# A minibinder for arsenate reductase

The target is arsenate reductase from Bacteroidota.

Target sequence: MEDKIYHLSTCDTNRKILAEVKPGKKVKQINIKENNISEEDLDYVAEQLGGYEQVFSRKAQKYRKLGLHERELSEQEIKQLILEEYTFLKRPVSIINGKAFAGYTKEMVEGLKAELHAKKK

Starting binder: GRYRRYYSRAFLIRVYRRIIADPNAHDEDRDYARLYLPLLQQGQLIDREMDNVMEAADEYLEEQQ

Predicted complex (target, then binder):
């Protein structure tokens, strides 16, 4: 599986994270506004992180705007929402050495940085 | 309760004002706080939204430590 980071290029937080973790030239950086997460990669990161819920952003403006806050969402509904609208994807989302990371918490960013710079044997 | 920590509405309002004013806060968190602060002030949040609002406040406060 190819090393990659999904990000939003106009997001200051994502730019700061990329500058901090320094992914290197071999890591593909994909701007989700131009190319949203693929279904294959979304399924992979969701499985590793414990569900599509774990990669879904309730902070997106459309969450409330579409009335999604008023009802329970199934895993399949969440998957479809993310595939149809990039703002529902937590960002950044990374697959590095087959390991998935999602979001911008200190724990996730430190884990991503450590994986990017882990010594390979 | 359903919350990791219980925060009063008055305390949540203070945290959300702090997030909006914090130049080091994440863009997404400031935008989220701008959306939800008036709803908190007006008492217009349903329980599921209150759960989300408390979780976001808790995350912000943990990052300040």
């Amino acid at each position: 599986m190819e090393d990659k980071i999904y990000h939003l290029s106009t997001c200051d937080t994502n730019r700061k994270i990329l500058a901090e973790v320094k992914p290197g030239k071999k890591v593909k950086q994909i701007n989700i506004k131009e190319n949203n997460i693929s279904e294959e990669d979304l399924d992979y990161v969701a499985e590793q992180l414990g569900g599509y819920e774990q990669v879904f952003s309730r902070k997106a403006q459309k969450y409330r705007k579409l009335g999604l806050h008023e009802r329970e969402l199934s895993e399949q509904e969440i998957k479809q929402l993310i595939l149809e609208e990039y703002t529902f994807l937590k960002r950044p989302v990374s697959i590095i050495n087959g390991k998935a990371f999602a979001g911008y918490t200190k724990e996730m960013v430190e884990g991503l940085k450590a994986e990017l710079h882990a010594k390979k044997k | 309760g359903r919350y990791r920590r219980y925060y009063s509405r008055a305390f949540l309002i203070r945290v959300y004002r702090r997030i909006i004013a914090d130049p080091n806060a994440h863009d997404e968190d400031r935008d989220y706080a701008r959306l939800y602060l008036p709803l908190l002030q007006q008492g217009q949040l349903i329980d599921r939204e209150m759960d989300n609002v408390m979780e976001a406040a808790d995350e912000y406060l943990e990052e300040q430590q």

Every structure and every change in binding described here is a computed prediction, unconfirmed by measurement.

## The helices and their flanking loops

How do the binder swaps L39K, R48Y and E59L alter the interaction? It is predicted to be greatly diminished, with no reliable bound structure. The swaps remove the salt bridges from R48 to target E72 and from E59 to target K59. They also put a positive charge where L39 rests on target R64, which may repel it.

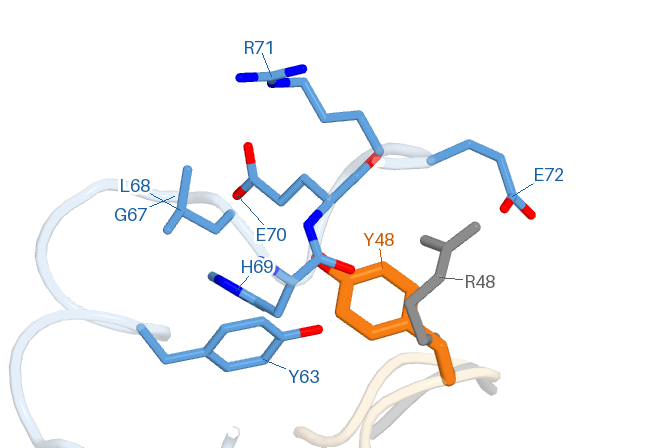
R48Y overlaid on the earlier pose near target H69, R71 and E72, with the old side chain gray, the new one orange and target residues blue. In every panel, a dashed line is a polar contact in that particular model; the discussion ignores those that don't recur across predictions.

Do Q42R and N52I leave binding unchanged? No, predicted binding goes down. Position 42 makes no lasting contact either way, while I52 lies against target R58 and Y63, which N52 only grazes. Binder E28 gains a salt bridge to target R91 but leaves S57 and K59, so the added contact may come at a price elsewhere.

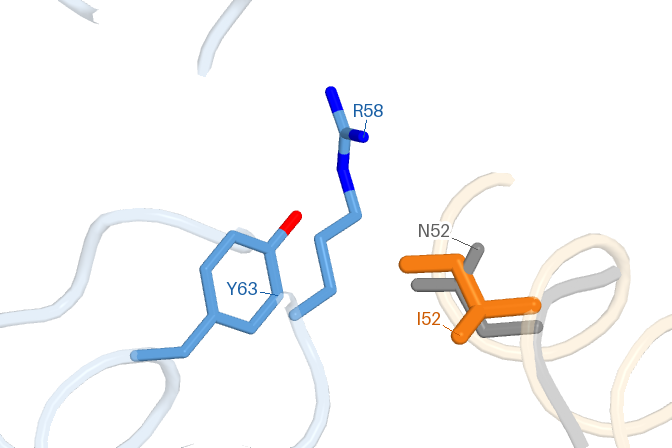
N52I beside target R58 and Y63.

Is the mutant with L39I, E49D, E59I and E63I an improvement? No, it is a large predicted regression, and its placement is uncertain. The shorter D49 may miss the salt bridge E49 makes with target R64, and I59 cannot pair with target K59. Binder position 63 meets target K106 through its backbone, so that swap is harder to interpret.

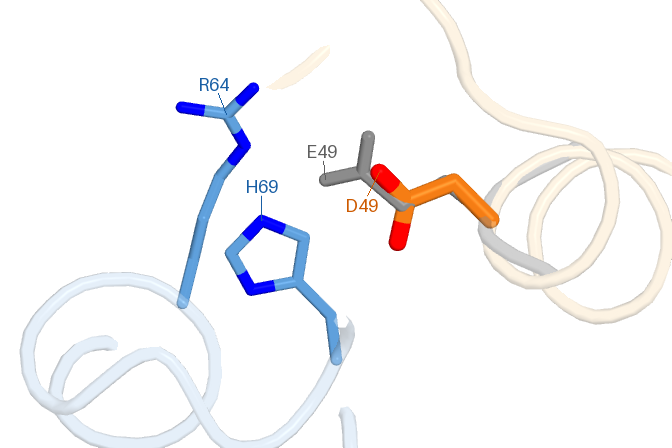
E49D overlaid on the earlier pose near target R64 and H69.

Is complex formation favored or disfavored by Y3R, H26V and D27E? It is strongly disfavored in the prediction, which settles on no clear complex. Y3 has no stable target contact, but H26 hydrogen-bonds to target T13 and leans on Y104, while D27 bonds to the backbone of target D12. Valine lacks histidine's polar ring, and the longer glutamate may overshoot.

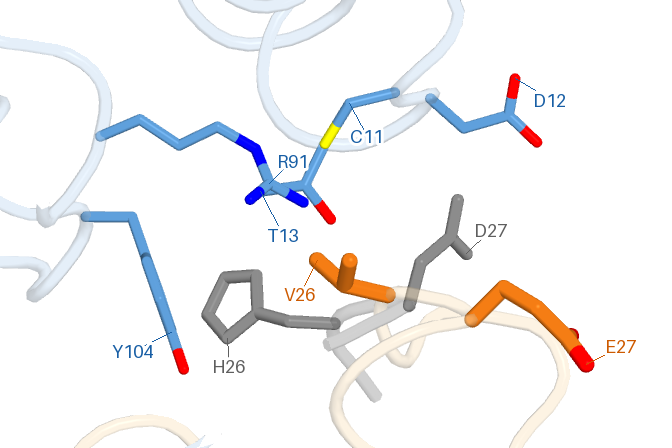
H26V and D27E near target D12, T13 and Y104.

What happens if we go with E28D, D29Q, Y36E and L39D? Predicted binding gets much weaker, without a dependable fit. E28 may need its length to hydrogen-bond to target S57, and neutral Q29 cannot keep D29's salt bridge to target K59. Acids might seem suited to target R64, but they replace the ring and hydrocarbon that cover it.

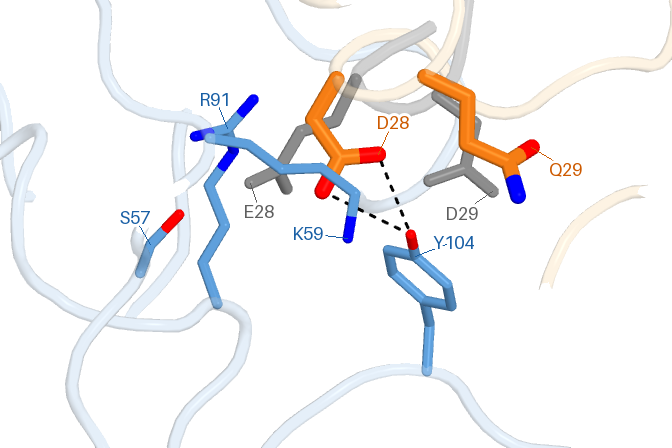
E28D and D29Q near target S57, K59, R91 and Y104.

## Around target K59 and R64

How do A56V and E62R alter the interaction? It is predicted to be enhanced, and both swaps are carried forward. V56, like the alanine, only brushes target K59, and position 62 has no lasting contact before or after. Binder E28 gains a salt bridge to target R91, but it also does so with Q42R and N52I, so the contacts leave this gain largely unexplained.

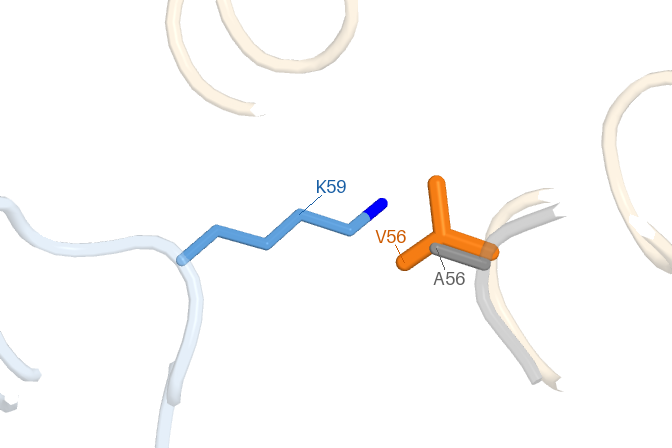
A56V beside target K59.

Do V56L and E59L leave binding unchanged? No, predicted binding falls below the best design so far. The larger L56 still only skims target K59. L59 gives up the salt bridge to that lysine for contact with target T105, apparently a poor exchange.

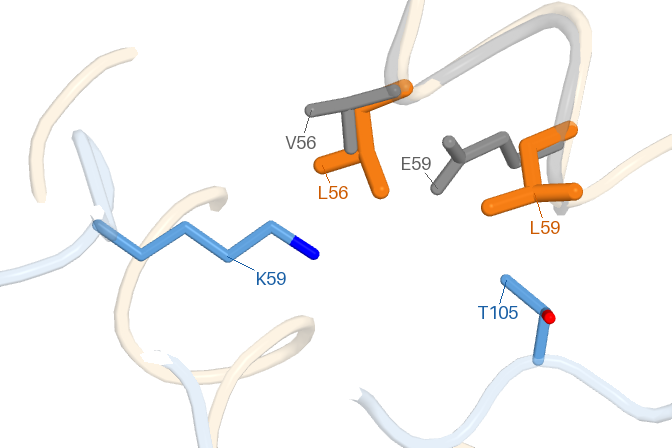
V56L and E59L near target K59 and T105.

Do E28W, Y32E, L39W and E63L improve binding? No, the prediction is a severe regression with no trustworthy arrangement. Tryptophan cannot keep E28's salt bridge to target R91, and E32 removes the ring lying against target K59. The swaps also add bulk beside target R64 and remove a polar side chain at target K106, so blame is hard to assign.

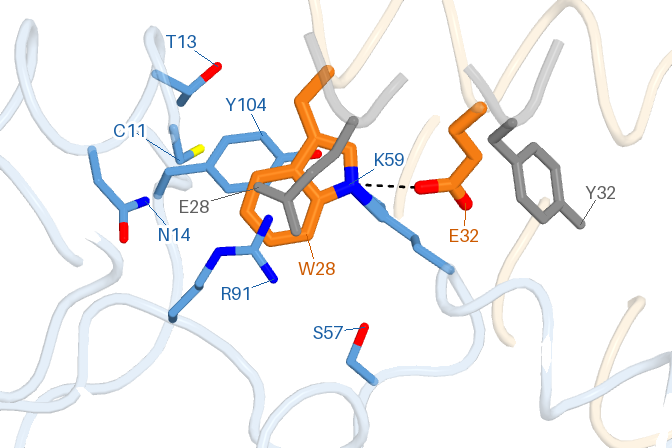
E28W and Y32E near target K59, R91 and Y104.

Do Y32Q, Y36Q, L39Q and E49D favor or disfavor the complex? They heavily disfavor it in the model, leaving the binder's position unresolved. Y32 covers target K59, while Y36 and L39 cover target R64. Lysine and arginine have long hydrocarbon stems, which glutamine probably shelters less well, and D49 again shortens the acid that pairs with R64.

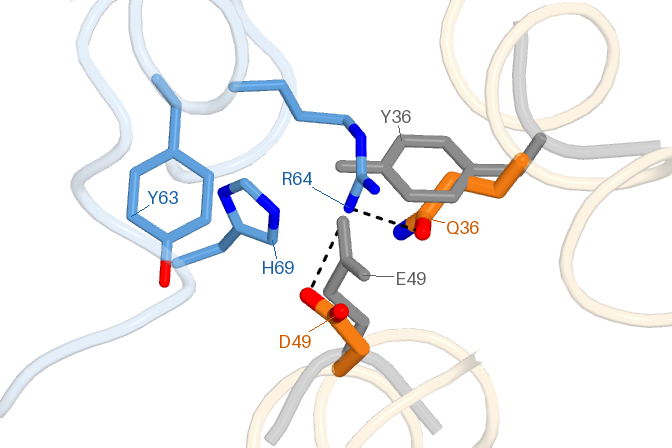
Y36Q and E49D near target R64 and H69.

What happens with Y36F, L39A and E49M? Predicted binding weakens sharply, and no convincing complex emerges. All three original residues touch target R64. F36 keeps a ring, but A39 offers little surface and M49 has no charge, so the arginine plausibly loses both cover and its salt bridge.

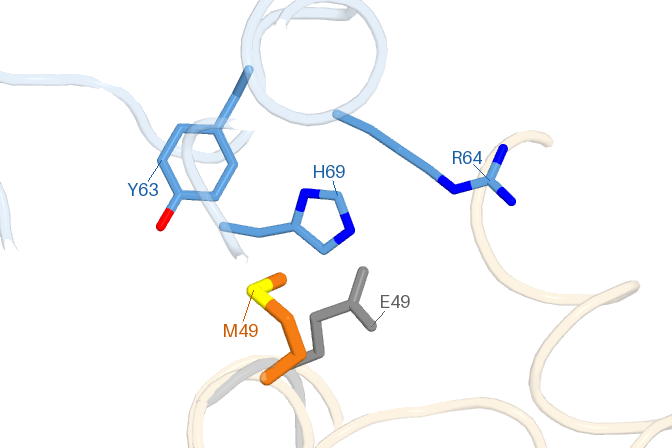
E49M near target Y63, R64 and H69.

How do Y16L, L35F, L39Y and D47R alter the interaction? The model finds it enhanced, and all of them join the best design so far. Positions 16 and 47 make no persistent target contact in either form. F35 reaches target Q61, R64 and K65, where L35 had no stable contact, and Y39 takes over from leucine against R64. Aromatic faces suit such long, positive side chains, a likely but unisolated source of the gain.

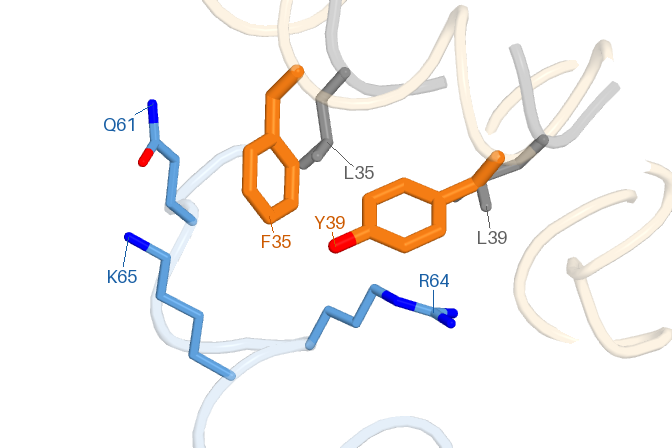
L35F and L39Y near target Q61, R64 and K65.

## Target R58 and the stretch to H69

Do Y39L, N52V and V53P leave binding unchanged? No, predicted binding drops a long way. L39 still touches target R64, V52 replaces asparagine against target R58, and binder V56 now rests on target K59, so the contacts do not explain the fall. Position 53 makes no lasting contact, but proline may distort the third helix, and losing the ring at 39 may also matter.

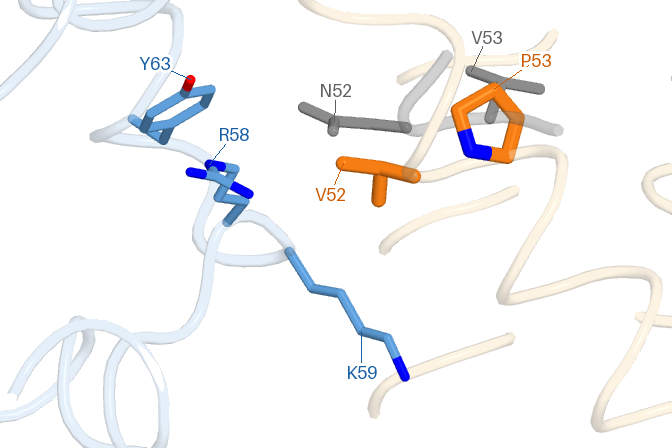
N52V and V53P near target R58, K59 and Y63.

Do Y32F, I46T and N52V improve on the best design so far? Yes, an improvement is predicted, and all three are kept. F32, T46 and V52 retain their predecessors' contacts with target K59, H69 and R58, respectively. Binder V56 again settles against K59, perhaps snugging the fit, while E63 loses a hydrogen bond to the backbone of target K106. Since N52V also appears in the previous mutant, that loss probably stems from Y39L or V53P.

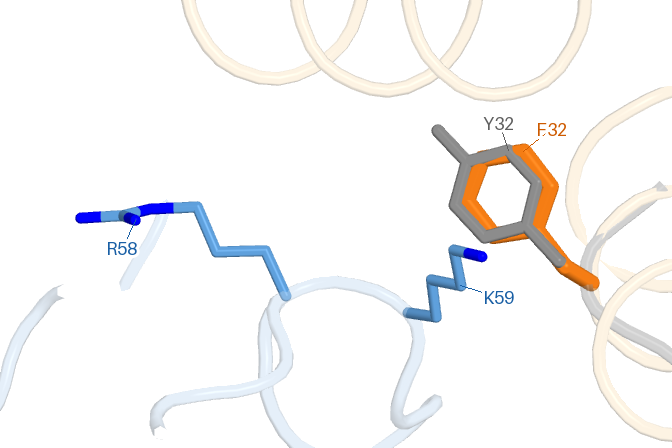
Y32F near target R58 and K59.

Is the complex favored or disfavored by F35V and E49K? It is computed to be strongly disfavored, with no well-defined binding mode. Valine is probably too small to span target Q61, R64 and K65 as F35 does. K49 turns the salt bridge with R64 into a likely repulsion.

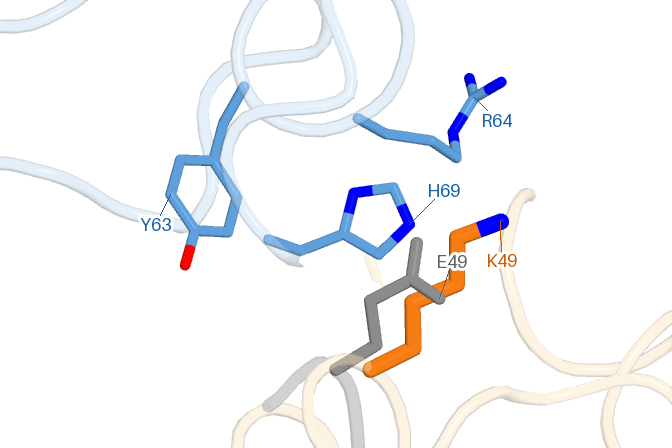
E49K near target Y63, R64 and H69.

What happens if we choose F35L and Y39H? Predicted binding gets weaker. L35 keeps only target Q61, losing R64 and K65. H39 adds a hydrogen bond to R64 and binder E63 regains its bond to target K106, but binder T46 leaves target H69 and R48 loses its bond to that residue's backbone. The new hydrogen bonds seem not to repay what is lost.

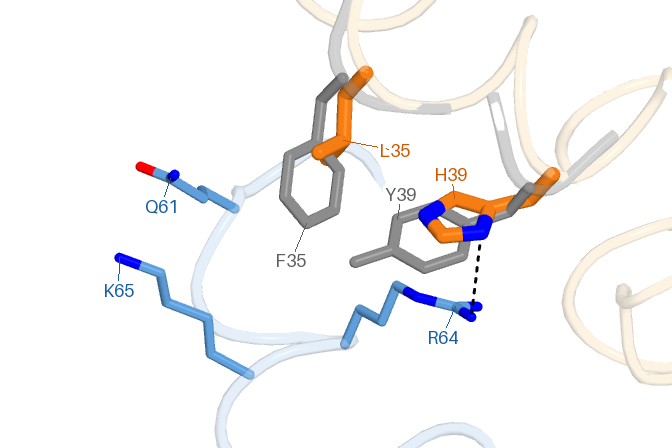
F35L and Y39H near target Q61, R64 and K65.

## From target T13 to R64

How do H26Y, F32S, F35L and E49Q alter the interaction? It is greatly diminished in the prediction, and the binder finds no reliable seat. Tyrosine may crowd the spot where H26 bonds to target T13. S32 and L35 remove the rings against target K59 and R64, and Q49 cancels the charge that pairs with R64.

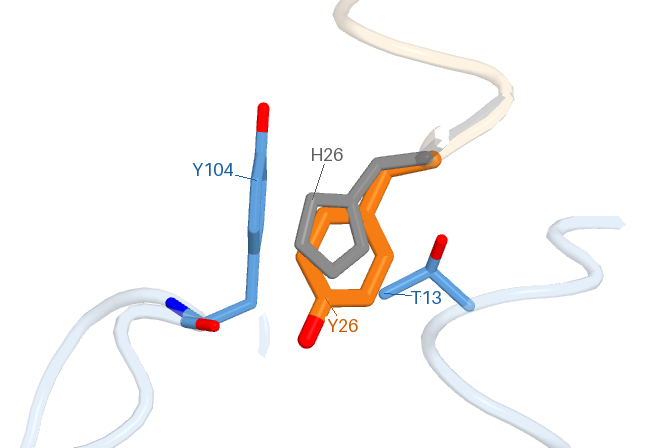
H26Y overlaid on the earlier pose near target T13 and Y104.

## What this target wants

The best design overall carries Y16L, Y32F, L35F, L39Y, I46T, D47R, N52V, A56V and E62R. It is predicted to bind far better than the start, with a confidently modelled interface.

Final binder: GRYRRYYSRAFLIRVLRRIIADPNAHDEDRDFARFYLPYLQQGQLTRREMDVVMEVADEYLREQQ

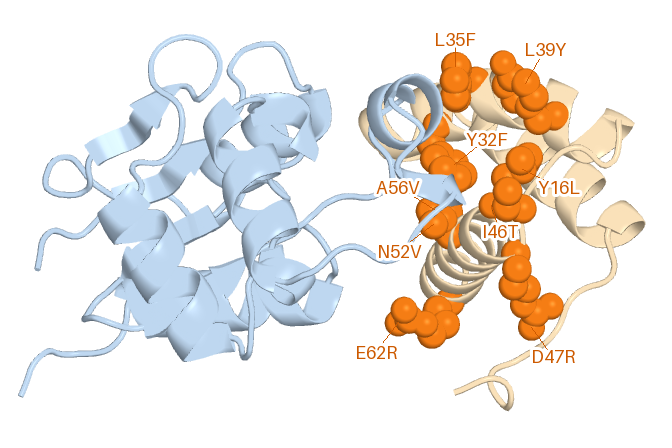
The final complex, with the target pale blue, the binder pale orange and side chains that differ from the start as orange spheres.

The predictions favor pairing this target's positive side chains with both acids and rings. Binder E28 pairs with target R91, D29 and E59 with K59, and E49 with R64. Binder F32 covers target K59, while F35, Y36 and Y39 surround R64, and the compact valines at 52 and 56 lie against R58 and K59. At the edges, binder H26 and D27 supply hydrogen bonds around target D12 and T13, while T46 touches target H69 and R48 pairs with E72.

Because swaps come in groups, each individual preference remains an inference. Taken together, the predictions argue against shortening, neutralizing or reversing the interface acids, trading the rings for small or polar side chains, replacing H26, or putting proline in the third helix.